# Side-chain swaps in a minibinder against YkgD

The target was the transcriptional regulator YkgD from Enterobacteriaceae.

Target sequence: MEYNWLREAIPFLQQESRSAMPGVDALCSQICATFFTLAVREWIAQVNTEKNILSLLLHPRLGAVIQQMLEMPGHAWTVESLASIAHMSRASFAQLFRDVSGTTPLAVLTKLRLQIAAQMFSREMLPVVVIAESVGYASESSFHKAFVREFGCTPGEYRERVRQLAP

Starting binder sequence: MEEKKRNLAKDFYYYYRLLWIAAYIQLETANPETRKDLEEFKREISRLDDEFRRLEANPSSREEYAEVGVKMLRAVIRLIEKQKERR

Modelled complex:
């Protein structure tokens, strides 16, 4: 079974986390990154789609671009600055990105920003405008429109719904 | 010492976000049963983020960080198993 090695990773990680050996913090971090990457790959392999945003996550060059978007969603990314992360020309980057994902870098950025904001609504007490600014929207109005388009409801309605479902 | 704990928490936070986003992307094409599994997965991962925040606010051992990583890995394994059963 493809995921049995994932189950074996658990006791190994627990064992290493208790070790007093030199380098254990670095080793635990690398083990965690490796196993989570492999778990994401296993999950993506079970998704029956050919071009999608998930394929970007495992791409040797485009994965770094997605990582930067996730780490700094509020940064003023441009196609040019994202292409620089991939060490590619703007034209080559845009083409490769579309070939792998079926969409554009800025469309993916918009989707990731809105998803991060939605996650924050379920866990943060911050005003909607503060959350919108943290993920890169200069105005609450533009954020509101984009959020309604993506989720089918307003940010306030979303926050109310997810808090009612929380235990 | 504290910097190493923060780096480990940073790695877990990155992978937590990655898994959460990946689950949401799959929801765009999910049937009702798969949607239920994905919503439960998202709730479980959200509780783990609360644990990350607690660990960042209070000095803790790398064992506690590893326990959060174990919980995340178990959540992914459960989701994989449920998805295979529904195929």

All structures and binding changes here were predicted by computer, not measured in the lab.

## 1. D11→Q and L19→I

D11→Q with L19→I brought no predicted change from the starting binder, which remained the working design. In helix 1, Q11 rested against target S29 where the aspartate had made a hydrogen bond. I19 touched target F36 and W43 in place of V40, apparently an even trade of hydrophobic contacts.

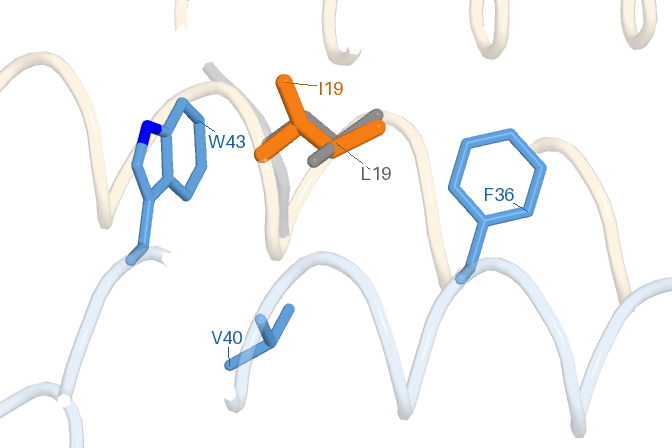
L19→I beside target F36, V40 and W43, with the old side chain gray, the new one orange and target residues blue. Throughout, dashed lines are the polar contacts of just the one model drawn; only those that persist from model to model count as bonds in the text.

## 2. R47→Y and V76→F

The computed binding call for R47→Y with V76→F was no change. Position 47, in helix 2, made no lasting target contact with either side chain. In helix 3, F76 kept target A39 and reached W43, but binder I80 lost W43, which may have cancelled any benefit. Neither swap was kept.

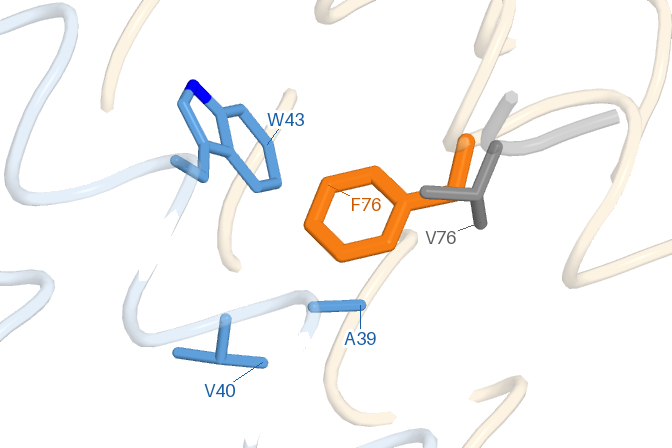
V76→F beside target A39, V40 and W43.

## 3. Y24→F and E63→Q

The variant with Y24→F and E63→Q had a predicted affinity similar to the working design's and was set aside. In helix 1, Y24 had lain against target Q115 and F151 and hydrogen-bonded to E150. Lacking the hydroxyl, F24 simply touched target Q115 and E150. In helix 3, Q63 gave up the salt bridge to target R18 and only grazed S17 and R18. Neither polar link seemed essential here.

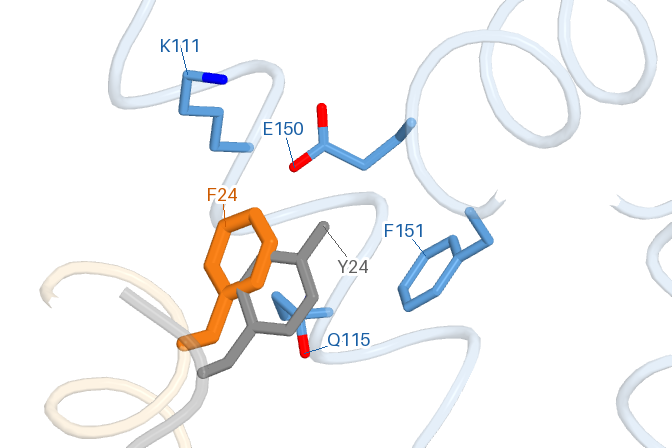
Y24→F among target K111, Q115, E150 and F151.

## 4. R74→E

R74→E left modelled binding level with the working design and was not retained. Both side chains leaned from helix 3 onto target I10, suggesting that this contact used their carbon stems more than their charges. Elsewhere, binder K10 gained a salt bridge to target E71 without evident benefit.

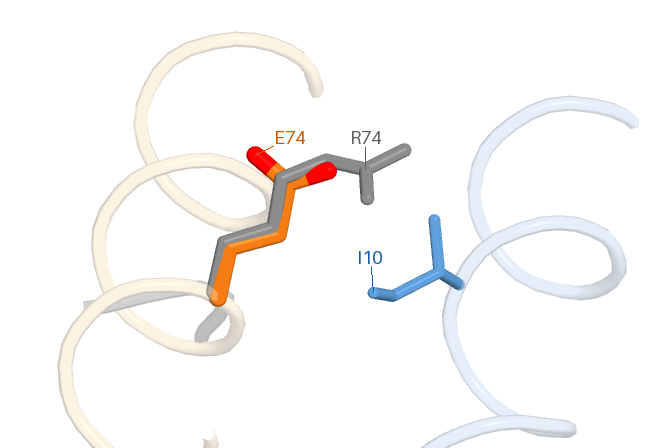
R74→E next to target I10.

## 5. Y15→H and D49→A

For Y15→H with D49→A, the predicted call was no change. H15, in helix 1, preserved the ring contacts with target A33 and F36 and added hydrogen bonds to T37 and the A33 backbone. In helix 2, A49 lost the salt bridge to target R123. A gain may have offset a loss, or both may have mattered little. The pair was dropped.

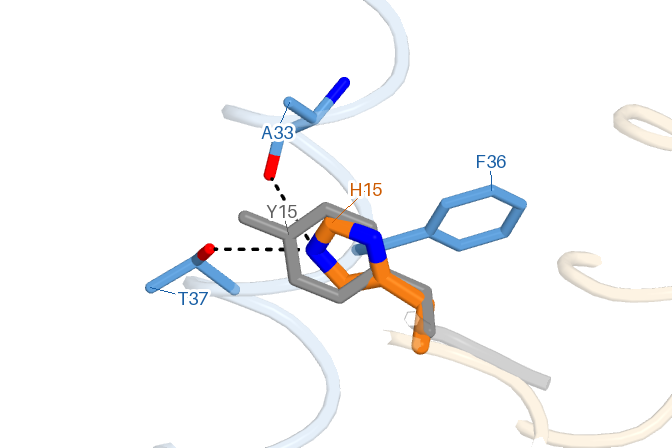
Y15→H beside target A33, F36 and T37.

## 6. Y14→E

Variant Y14→E showed similar computed affinity to the working design and was not kept. The helix 1 tyrosine had rested on target Q67, whereas glutamate found no stable partner. That ring contact appeared dispensable in this background.

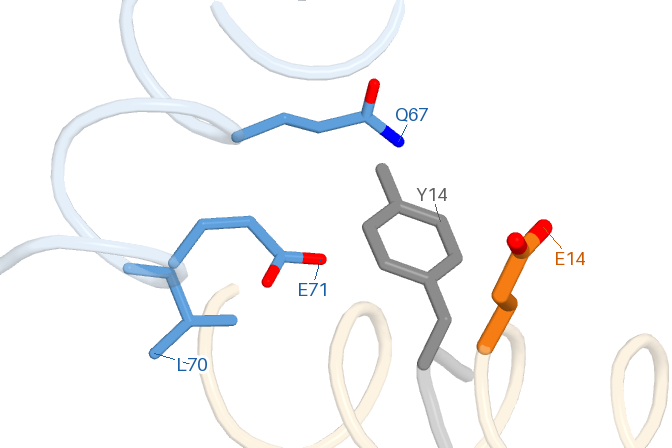
Y14→E near target Q67, L70 and E71.

## 7. Y24→N

Y24→N was a large predicted improvement and became part of the working design. Asparagine gave up the tyrosine's contacts with target E150 and F151, but stayed against Q115 and formed a hydrogen bond to it. Along the same helix, the binder's Y16 backbone gained a hydrogen bond to target Q119, and binder R17 reached target L70.

Phenylalanine at this position had not helped in variant 3, so removing the hydroxyl was an unlikely explanation. More plausibly, a short amide paired well with the target glutamine and let helix 1 settle in a way neither ring allowed.

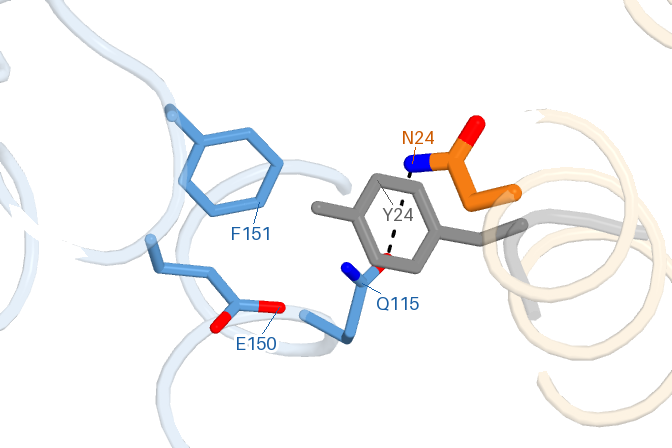
Y24→N beside target Q115, E150 and F151.

## 8. Y13→I and L18→I

The modelled binding call for Y13→I with L18→I was a loss, and both helix 1 swaps were discarded. Y13 had lain against target R123, which I13 hardly reached. L18 had contacted target V40 and L57, while I18 met L70 instead. Isoleucine branches close to the backbone and may have lacked the reach for these surfaces, though the cost could not be assigned to either swap.

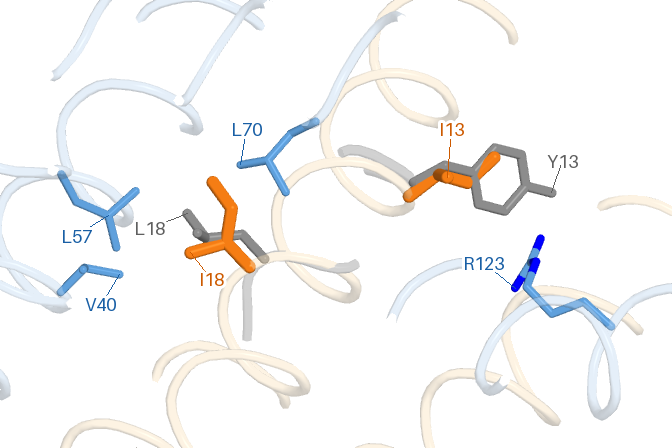
L18→I and Y13→I with target V40, L57, L70 and R123.

## 9. L19→M and A66→V

The variant carrying L19→M and A66→V had higher predicted affinity and became the working design. M19 held the leucine's contacts with target F36 and W43 and added V40. In helix 3, A66 had only brushed target S17, whereas V66 sat against both L13 and S17. A flexible methionine and a bulkier valine probably filled the interface more completely, but their contributions were not separated.

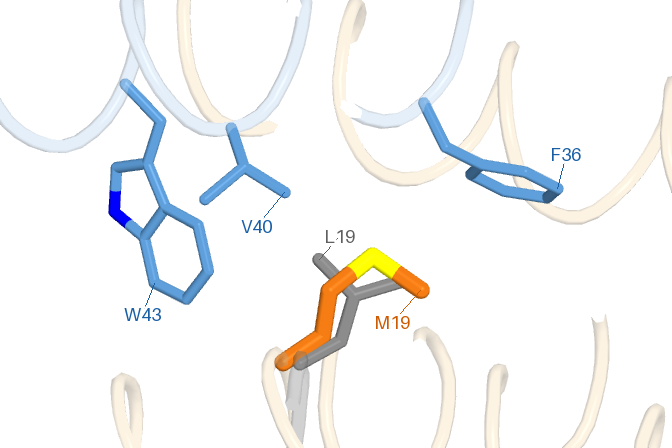
L19→M beside target F36, V40 and W43.

## 10. Q26→L and L79→K

Q26→L with L79→K was a predicted regression from the working design and was rejected. In helix 1, Q26 had hydrogen-bonded to target W43 and touched V47, while L26 made only nonpolar contact with W43 and L54. In helix 3, K79 still met target W43 but brought a charge where leucine had been. Either the missing hydrogen bond or that charge could have been responsible.

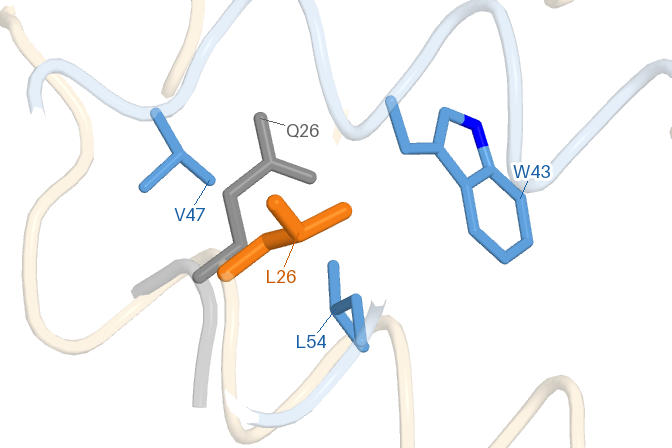
Q26→L among target W43, V47 and L54.

## 11. A22→F

The computed call for A22→F was a loss, so alanine stayed. From helix 1, F22 kept the contact with target W43 and added L54, while binder I25 gained target K111 and Q115. These extra contacts did not explain the decline. The ring may have crowded a space better suited to a methyl group.

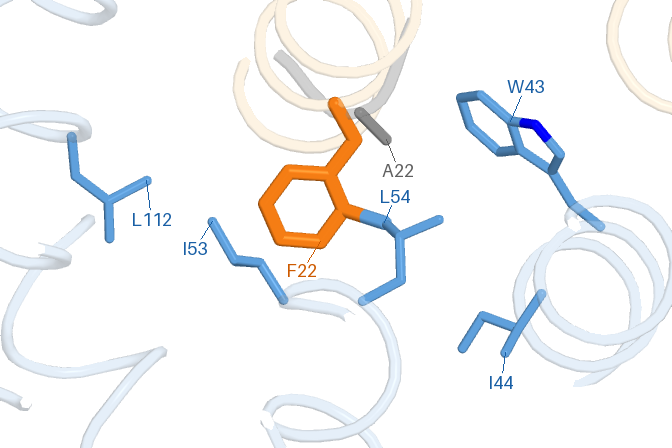
A22→F among target W43, I44, I53, L54 and L112.

## 12. E81→Y

Variant E81→Y roughly matched the working design in predicted affinity and was not carried forward. Late in helix 3, tyrosine retained the contact with target Y3 but lost the salt bridge to R7. That bridge alone seemed to contribute little.

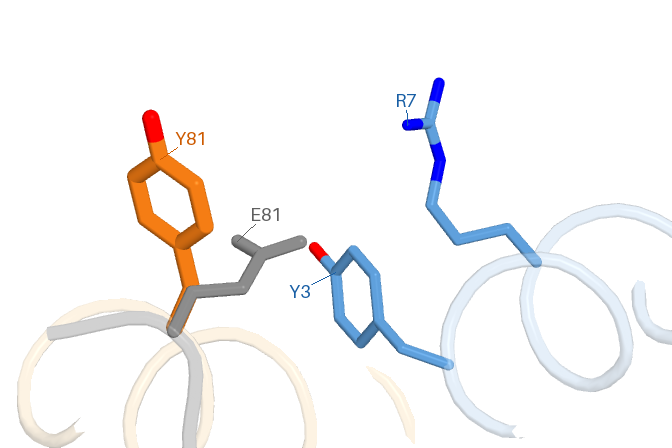
E81→Y beside target Y3 and R7.

## 13. E63→Q and E81→K

E63→Q with E81→K was a modelled regression, and both glutamates stayed. Q63 still touched target R18 and K81 still touched target Y3, but the salt bridges to target R18 and R7 were gone. Each bridge had been lost separately without a net penalty, in variants 3 and 12. Losing both, or placing a positive lysine near target R7, may have made the difference.

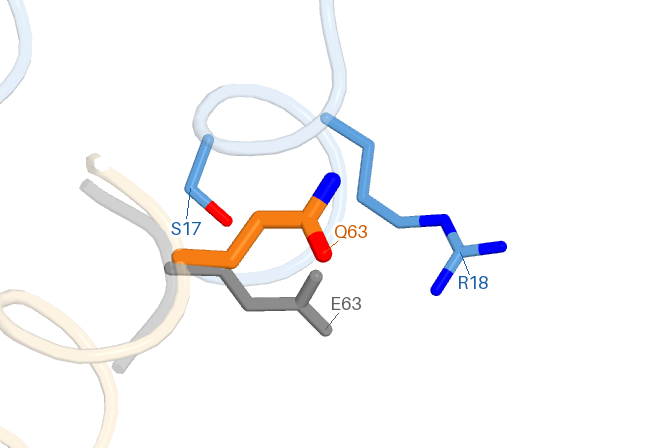
E63→Q beside target S17 and R18.

## 14. M72→V

The predicted binding call for M72→V was a large loss, and methionine was retained. Both side chains reached target F36 from helix 3, so that contact alone did not explain it. Helix 1 contacts changed too: binder F12 gained target C32 and F36, while binder Y14, Y15 and L18 lost links to target E71, T37 and V40, respectively. The long methionine may have supported the seating of both helices in a way the short, branched valine could not.

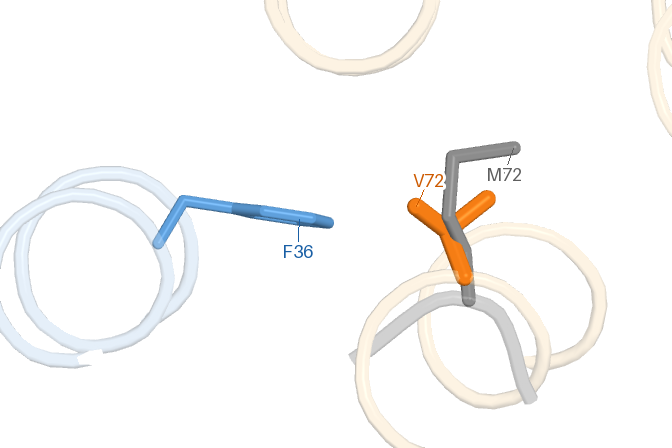
M72→V next to target F36.

## 15. K4→F and I21→V

The variant with K4→F and I21→V had higher computed affinity than the working design, and both swaps were kept. Early in helix 1, K4 had touched only target D25, while F4 spread across D25, C28 and S29. V21 kept target Q115 but lost I116. The ring's broader coverage was a plausible source of the gain, although neither swap was tried alone.

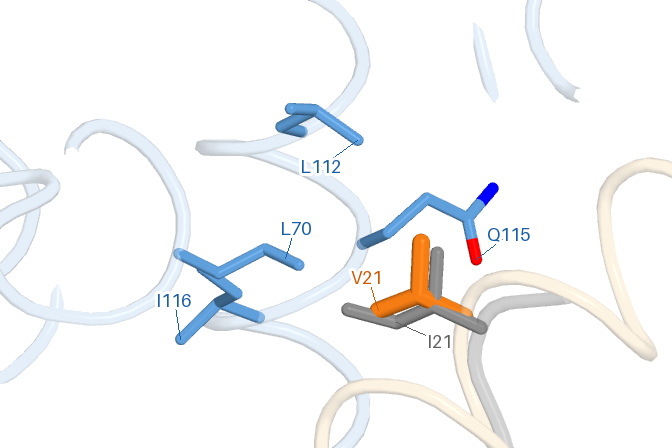
I21→V among target L70, L112, Q115 and I116.

## The final design

Variant 15 was the best overall, with far better predicted binding than the start. It carried K4→F, L19→M, I21→V, Y24→N and A66→V.

Final binder sequence: MEEFKRNLAKDFYYYYRLMWVAANIQLETANPETRKDLEEFKREISRLDDEFRRLEANPSSREEYVEVGVKMLRAVIRLIEKQKERR

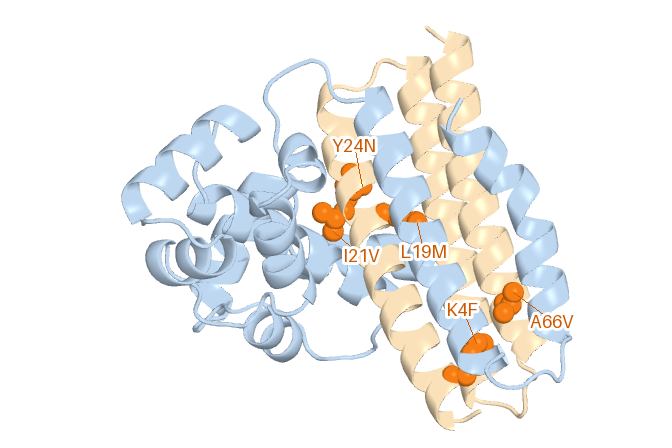
The final complex, with the target pale blue, the binder pale orange and side chains that differ from the start as orange spheres.

## What YkgD wants from a binder

The predictions favored a largely hydrophobic face built from helices 1 and 3. Binder Y15, L18, M19, M72, V76 and L79 covered the target surface around F36, V40 and W43. The clearest single preferences were a short amide at position 24 facing target Q115, methionine over valine at 72, and a small alanine at 22.

Paired swaps gave less certain support for an aromatic ring at binder position 4, methionine at 19 and valines at 21 and 66. They also favored keeping Y13, L18, the hydrogen-bonding Q26 and the nonpolar L79. Binder positions 11, 14, 47 and 74 tolerated the swaps tried.

The predictions argued against rings at binder positions 22 and 24, a short branched residue at 72, and neutralizing E63 while reversing the charge of E81. Individual salt bridges were often expendable, and added bulk was no guarantee of stronger modelled binding.